# Designing a helical minibinder for a K Homology domain-containing protein

The site on this K Homology domain-containing protein is largely oily, built from helices rich in leucine and phenylalanine with a few charges along its borders. A binder must cover that uneven surface with side chains that fit, without burying polar groups that have no partner. Nothing here was measured: the structures and all effects on binding are model predictions.

Target sequence: MILTLLCFFSFVSAGLDASAQTTSHELTIPNDLIGCIIGRQGAKINEIRQMSGAQIKIANPVEGSTDRQVTITGSAASISLAQYLINVRLSSETGGMGSS

Starting binder: SNNYSMFKMINREINRVFAGVKDELADAVERMKGASSEEGLELLRGVFKKMSLKDLRRLRNLLKANLEVSRGFGMEEALEATIEVVEDVIKEKQ

This is the structural model for those sequences.
């Protein structure tokens, strides 16, 4: 519960910043788990995009790599919410997400 | 699709309710890093105690609405616990 509280109220707090600054945040997600983030025909990733307001790019598979690069772009509030929504889905599948 | 628009609208209104305690909320969020769930809720209680009764009642209603439009996204436990703390603070101020 503390991680969910932190993520949600970080999102609320970041939304109080009057800055319109757009930044990017990168993370990696195991190939085995990227499907649960994307969902059938991209339905889940589109939900995350719409709810967060962030742009989310999932890099193409890289031969020899076990991970996918994910880039989240937007305001600090949008990035925080997108990270939260991704983390919730990863936690339901694996019991945790590695930091990156 | 209608839930996404309502979710954004509700969270915009939640942000507005916290405008008067922006620094207090930011400080509480920073202190939550490394805290337990109980400690996190106590930090939030401290923020809520600095809010007006009118803003707390609005926040309670907005959090309840957020719980309804966000079901299935894993926020239920945190939103429910937060609502309980807000309701406790409302009782203390009435």

The 94-residue binder initially meets the target's N-terminal helix through residues including Phe18, Leu25, Val29 and Leu44, while its Tyr4 and Phe7 lie against the target's Met51. Each trial is compared with the baseline, the best design so far.

## 1. N15V + E80A

Computed binding goes up. The binder's Asn15, in helix 1, only grazes the target, whereas valine nestles against the target's Phe11, Val12, Gly15 and Leu16. Replacing an amide with hydrocarbon plausibly suits this nonpolar patch. Binder position 80 makes no lasting contact either way, though its contribution is not separated. Both swaps enter the baseline.

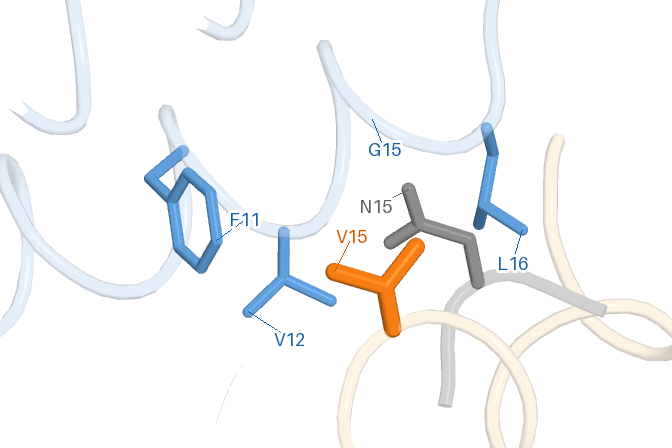
N15V beside the target's Phe11, Val12, Gly15 and Leu16, with the old side chain gray, the new one orange and target residues blue. Only one of the repeated predictions is pictured each time, with dashes for its possible hydrogen bonds; only those that persist from model to model count as bonds in the text.

## 2. F7M + A19E + V29Y

These swaps are computed to be strongly unfavorable, leaving no reliable binding pose. In the baseline, binder Phe7 touches the target's Met51, Leu81, Tyr84 and Leu85, and binder Ala19 skims Leu16. Binder Val29 rests on the target's Phe9 and Ser10, where tyrosine may be too large, but the cause is not isolated.

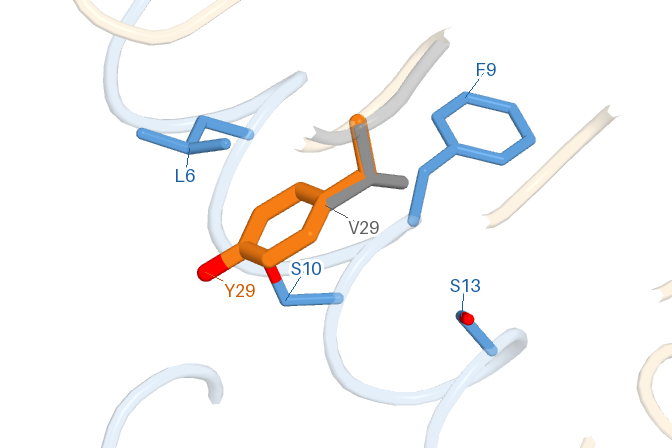
V29Y, overlaid on the earlier pose, near the target's Leu6, Phe9, Ser10 and Ser13.

## 3. L25Q + L44D

Predicted affinity is far lower, and the binder cannot be placed with confidence. Both binder leucines touch the target's Phe9, and Leu25 also covers Val12 and Ser13. Burying an amide and a carboxylate there would likely cost hydration with little in return.

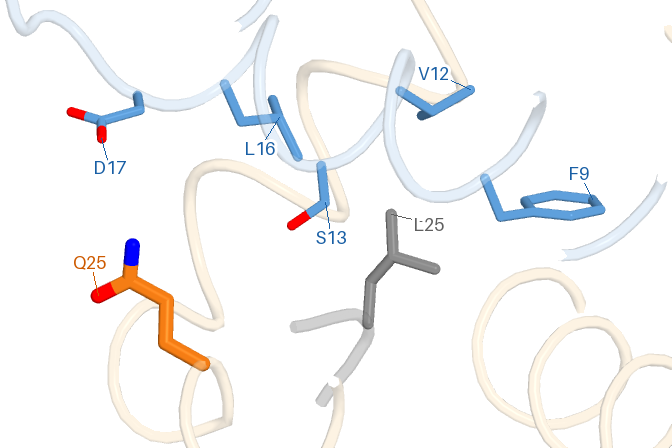
L25Q, superimposed on the earlier pose, with the target's Phe9, Val12 and Ser13.

## 4. F7K + K22F + S37V

The combination is predicted to destabilize the complex severely, and no trustworthy pose emerges. It puts a charge where binder Phe7 meets nonpolar groups and removes one at binder Lys22, beside the target's Leu16. Valine also lacks the hydroxyl of binder Ser37, which hydrogen-bonds to the backbone of target Ile2. Any of these could matter.

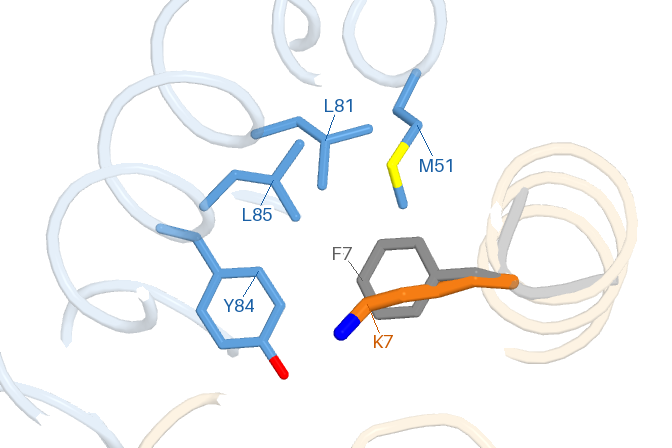
F7K, laid onto the earlier pose, among the target's Met51, Leu81, Tyr84 and Leu85.

## 5. A78Y

Computed binding goes up sharply. Binder Ala78, in helix 5, touches the target's Met1, Thr4 and Leu5. Tyrosine gives up Leu5 but reaches Val88 and hydrogen-bonds to Ser91, apparently spanning space a methyl group cannot. Elsewhere, binder Lys22 gains a salt bridge to target Asp17, and binder Phe73 gains contact with target Leu85 and a backbone hydrogen bond to Arg89. The swap is kept.

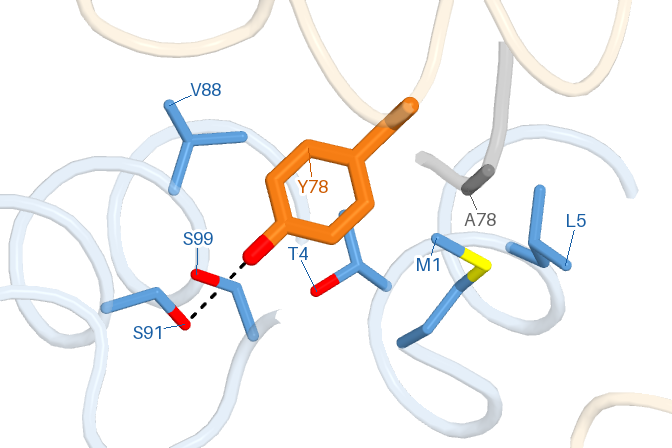
A78Y with the target's Met1, Thr4, Leu5, Val88 and Ser91.

## 6. E77N

This swap is predicted to be neutral and is not adopted. Binder Glu77 leans on the target's Met1, which the shorter asparagine hardly reaches. That contact and the charge both seem dispensable.

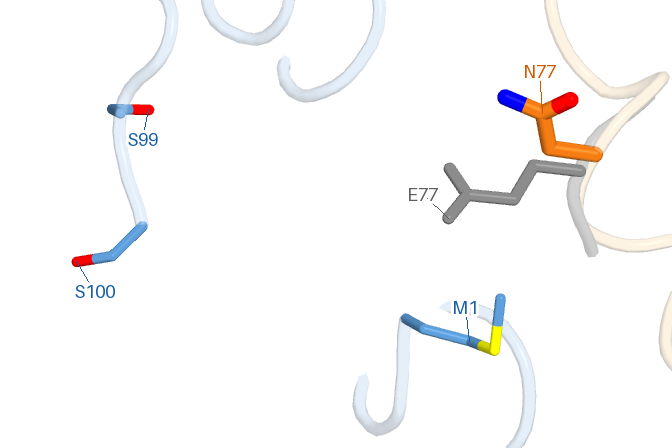
E77N near the target's Met1, Ser99 and Ser100.

## 7. V15L

Predicted affinity is much lower. Leucine keeps the binder's contacts with target Phe11, Val12 and Gly15 but loses Leu16, and binder Phe73 loses target Glu47. Since both side chains are hydrophobic, shape is the likely issue: valine is shorter and branches nearer the backbone.

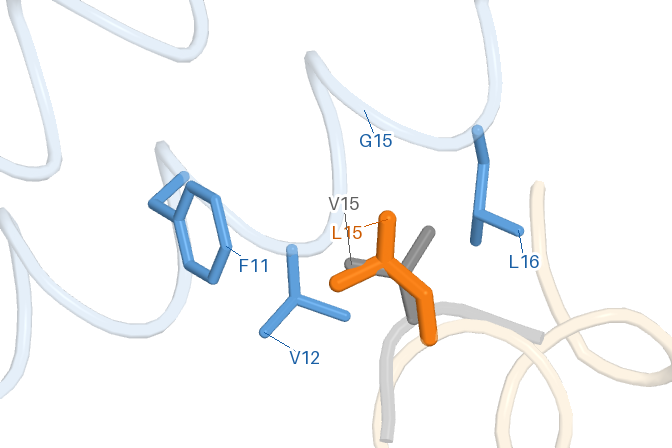
V15L against the target's Phe11, Val12, Gly15 and Leu16.

## 8. M75A + E76D + Y78F

Together these are predicted to stabilize the complex. Binder residue 78 gives up the target's Met1, Val88 and Ser91, and its ring now sits among Thr4, Leu5, Phe8, Phe9 and Tyr84. Binder Ala75 keeps target Val88 but vacates Tyr84, while binder position 76 stays off the interface. The smaller residue 75 may make room for a ring that, without its hydroxyl, is easier to bury. No swap can be credited alone, and all three carry forward.

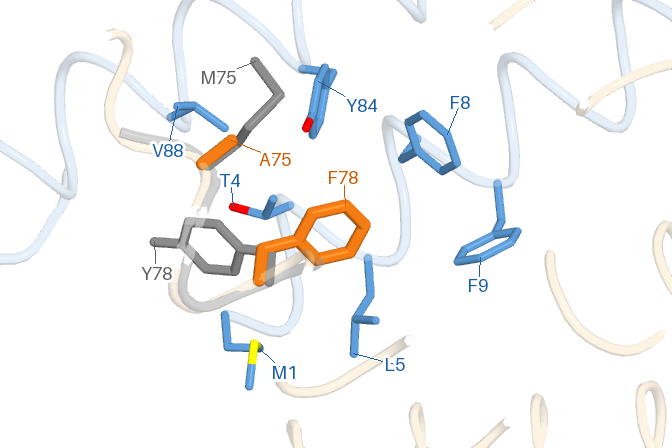
Y78F and M75A amid the target's Thr4, Leu5, Phe8, Phe9, Tyr84 and Val88.

## 9. F7M + I14M + F73K

Computed binding goes down. The binder's loop residue Phe73 lies among the target's Lys44, Glu47, Ile48, Met51, Leu85 and Arg89, whereas lysine merely brushes Val88 and Ser92. Binder Met7 loses target Leu81, and binder Met14 retains target Phe8. The emptied site around residue 73 is the likeliest cause. A pose survives here, suggesting that F7M alone does not account for trial 2.

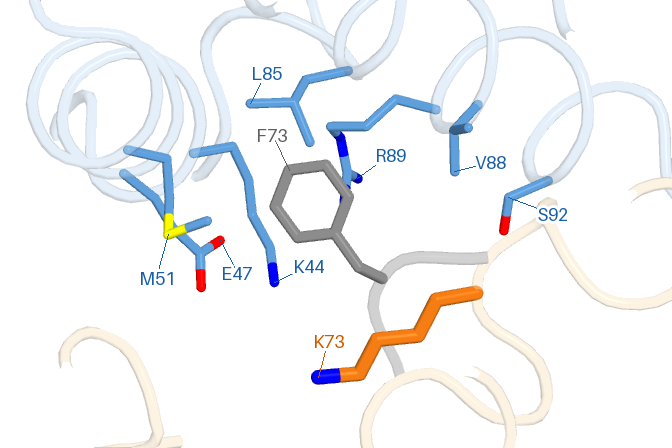
F73K with the target's Lys44, Glu47, Met51, Leu85, Val88, Arg89 and Ser92.

## 10. K8R + A75M + F78A

The set is computed to be unfavorable. Binder Arg8 preserves the hydrogen bond to the backbone of target Gln50 and adds Met51 and Ser52, while binder Met75 trades target Val88 for Tyr84. Binder Ala78 picks up target Met1 but cannot reach Phe8, Phe9 or Tyr84. Losing the ring probably outweighs the gains.

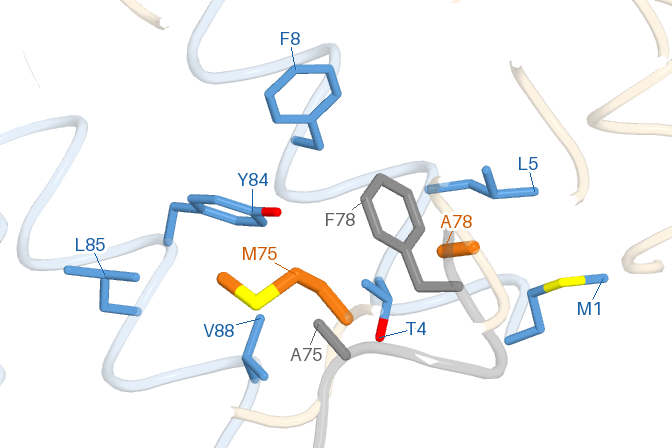
F78A and A75M near the target's Met1, Thr4, Leu5, Phe8, Tyr84 and Val88.

## 11. V15R

Arginine here is predicted to be deleterious. Like leucine, it touches the target's Phe11, Val12 and Gly15 but misses Leu16, again suggesting that a compact side chain fits best. The contacts do not explain why it costs less than leucine.

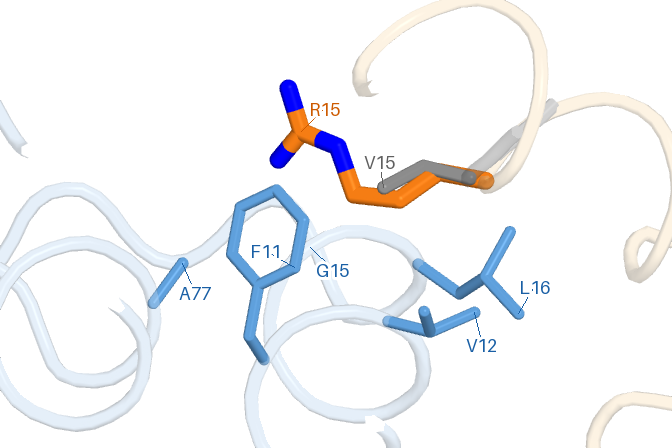
V15R beside the target's Phe11, Val12, Gly15 and Leu16.

## 12. F18K + L25W + M32L

Computed binding drops steeply, with no dependable pose. Binder Phe18 and Leu25 both cover the target's Phe9 and Val12, and binder Met32 meets Leu5 and Leu6. A charge and a bulky indole may be more than this nonpolar face accommodates, though the individual effects are unknown.

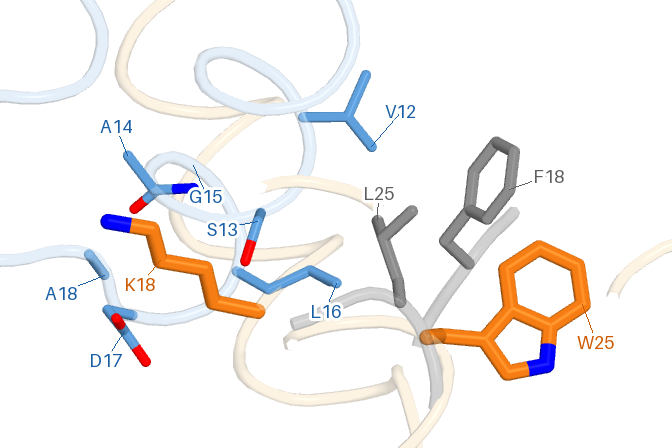
L25W and F18K, overlaid on the earlier pose, along the target's Val12, Ser13, Leu16 and Asp17.

## 13. A81S

Predicted affinity is essentially unchanged, so the baseline stands. Binder Ala81 has only a glancing contact with the target's Met1, and serine has no steady one. This edge appears to tolerate a small polar group.

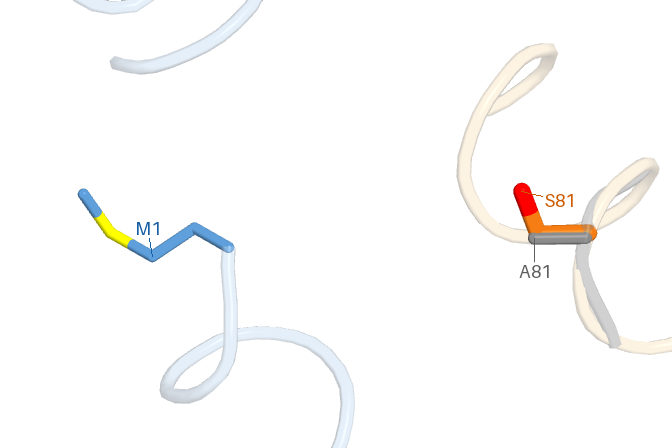
A81S near the target's Met1.

## 14. G74L + L79E

The pair is predicted to destabilize the complex. Binder position 74 stays at the fringe of target Val88, and binder position 79 at the fringe of Tyr84. However, binder Met32 loses target Leu5 and binder Phe78 loses Phe9. The effect may be indirect, through a stiffer loop or a charge that disturbs helix 5.

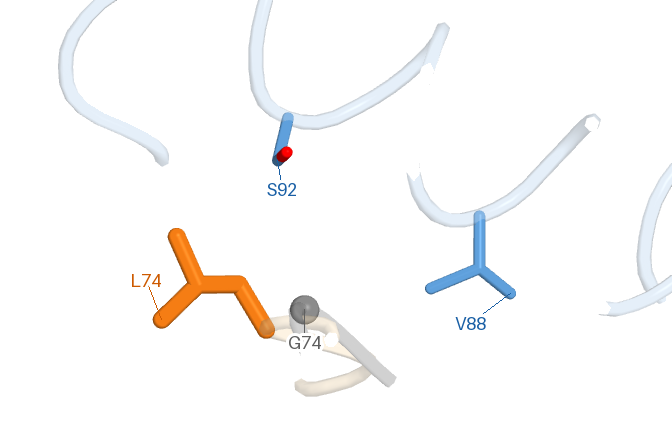
G74L near the target's Val88 and Ser92.

## 15. F18M + L41Y + F73W

Computed binding holds about level, and the swaps are not kept. Binder Met18 still covers the target's Phe9 and Val12, and binder Tyr41 still meets Leu5. Binder Trp73 retains the phenylalanine's neighbors and adds target Val88, but lacks the backbone hydrogen bond to Arg89. These positions seem to accept other large, mostly nonpolar residues, unless opposing effects cancel.

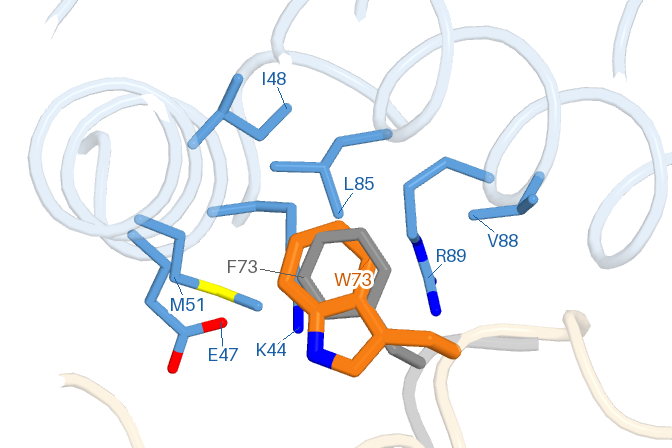
F73W among the target's Lys44, Glu47, Ile48, Met51, Leu85, Val88 and Arg89.

## 16. L44A + G74Q + L79I

This trio is predicted to be highly deleterious. Binder Ala44 keeps target Phe9 and adds Leu5, binder Gln74 hydrogen-bonds to target Arg89, and binder Ile79 leaves the interface. Binder Val47 and Phe48 now touch target Phe9, while the Ser37 hydrogen bond to target Ile2 disappears and binder Leu41 loses target Leu5. This looks like repacking around the space Leu44 vacates, and shows that new contacts need not mean a better fit.

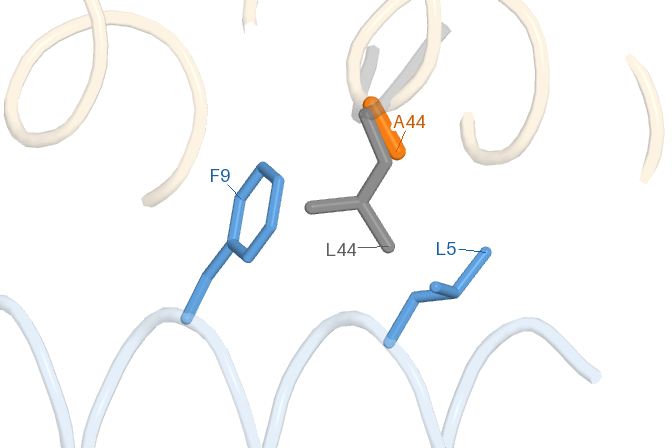
L44A beside the target's Leu5 and Phe9.

## 17. K8E + A19R + F73K

Predicted affinity is lower. Binder Glu8 loses lysine's hydrogen bond to the backbone of target Gln50, as expected when a donor becomes an acceptor. Binder Lys73 again abandons the phenylalanine's site. Binder Arg19 makes fuller contact with target Leu16, apparently too little to compensate.

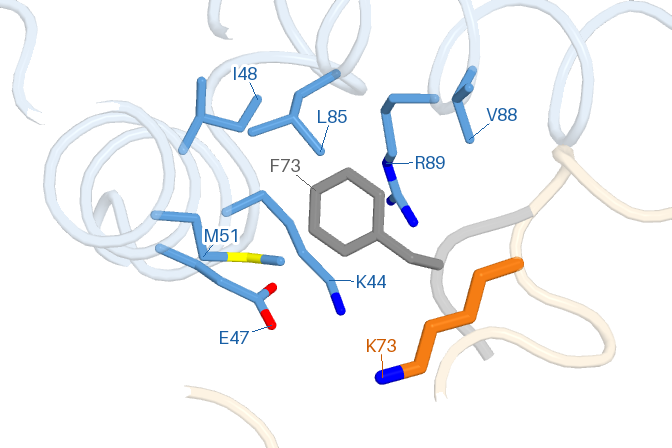
F73K with the target's Lys44, Glu47, Ile48, Met51, Leu85 and Arg89.

## 18. F7R + N11A + F73N

These swaps are computed to be very unfavorable. Binder Arg7 forms a salt bridge with target Glu47 and keeps Met51 but loses Leu81, and binder Ala11 maintains contact with target Phe11. Binder Asn73 only skims target Val88. The salt bridge probably cannot repay the removal of two aromatic rings.

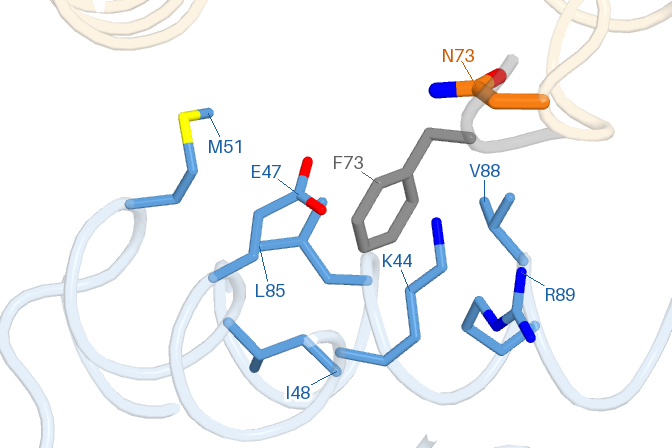
F73N with the target's Lys44, Glu47, Ile48, Met51, Leu85, Val88 and Arg89.

## 19. K22R + A35K + S36E

The changes are predicted to be neutral and are left out. Binder Arg22 preserves the contact with target Leu16 and the salt bridge to Asp17, adding a hydrogen bond to the Leu16 backbone with no evident gain. Binder loop positions 35 and 36 remain marginal neighbors of target Ile2.

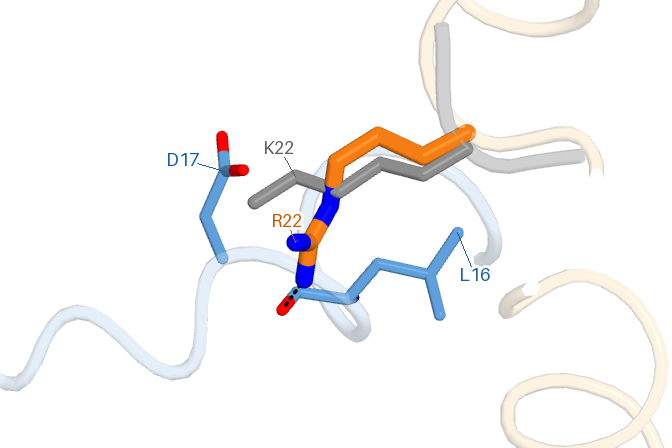
K22R beside the target's Leu16 and Asp17.

## The resulting design

The best design is the baseline from trial 8, carrying N15V + M75A + E76D + A78F + E80A. Its predicted affinity is far higher than the starting binder's, and its interface is modelled with confidence.

Final binder: SNNYSMFKMINREIVRVFAGVKDELADAVERMKGASSEEGLELLRGVFKKMSLKDLRRLRNLLKANLEVSRGFGADEFLAATIEVVEDVIKEKQ

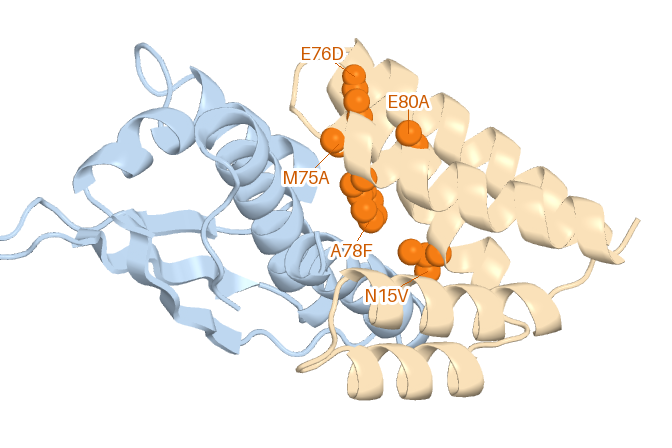
The final complex, with the target pale blue, the binder pale orange and side chains that differ from the start as orange spheres.

## What this target wants

The predictions favor an aromatic ring at binder position 78, best as phenylalanine alongside Ala75, where it reaches the target's Phe8, Phe9 and Tyr84. They favor compact valine at binder position 15, where leucine and arginine both lower computed binding.

Evidence from combined swaps supports a large aromatic at binder position 73, near the target's Ile48, Met51 and Leu85, and phenylalanine at binder position 7. It also supports keeping binder positions 18, 25, 29 and 44 nonpolar and near their present size around target Phe9. At the rim, the preferred designs retain lysine at binder position 8 for the target's Gln50 backbone, a positive charge at 22 for Asp17, and serine at 37 for the Ile2 backbone.

Binder positions 35, 36, 77 and 81 appear tolerant. The predictions argue against putting charges on the nonpolar face, trading aromatic rings for polar groups, or shrinking binder Leu44, and both variants that replace binder Gly74 and Leu79 have lower computed affinity.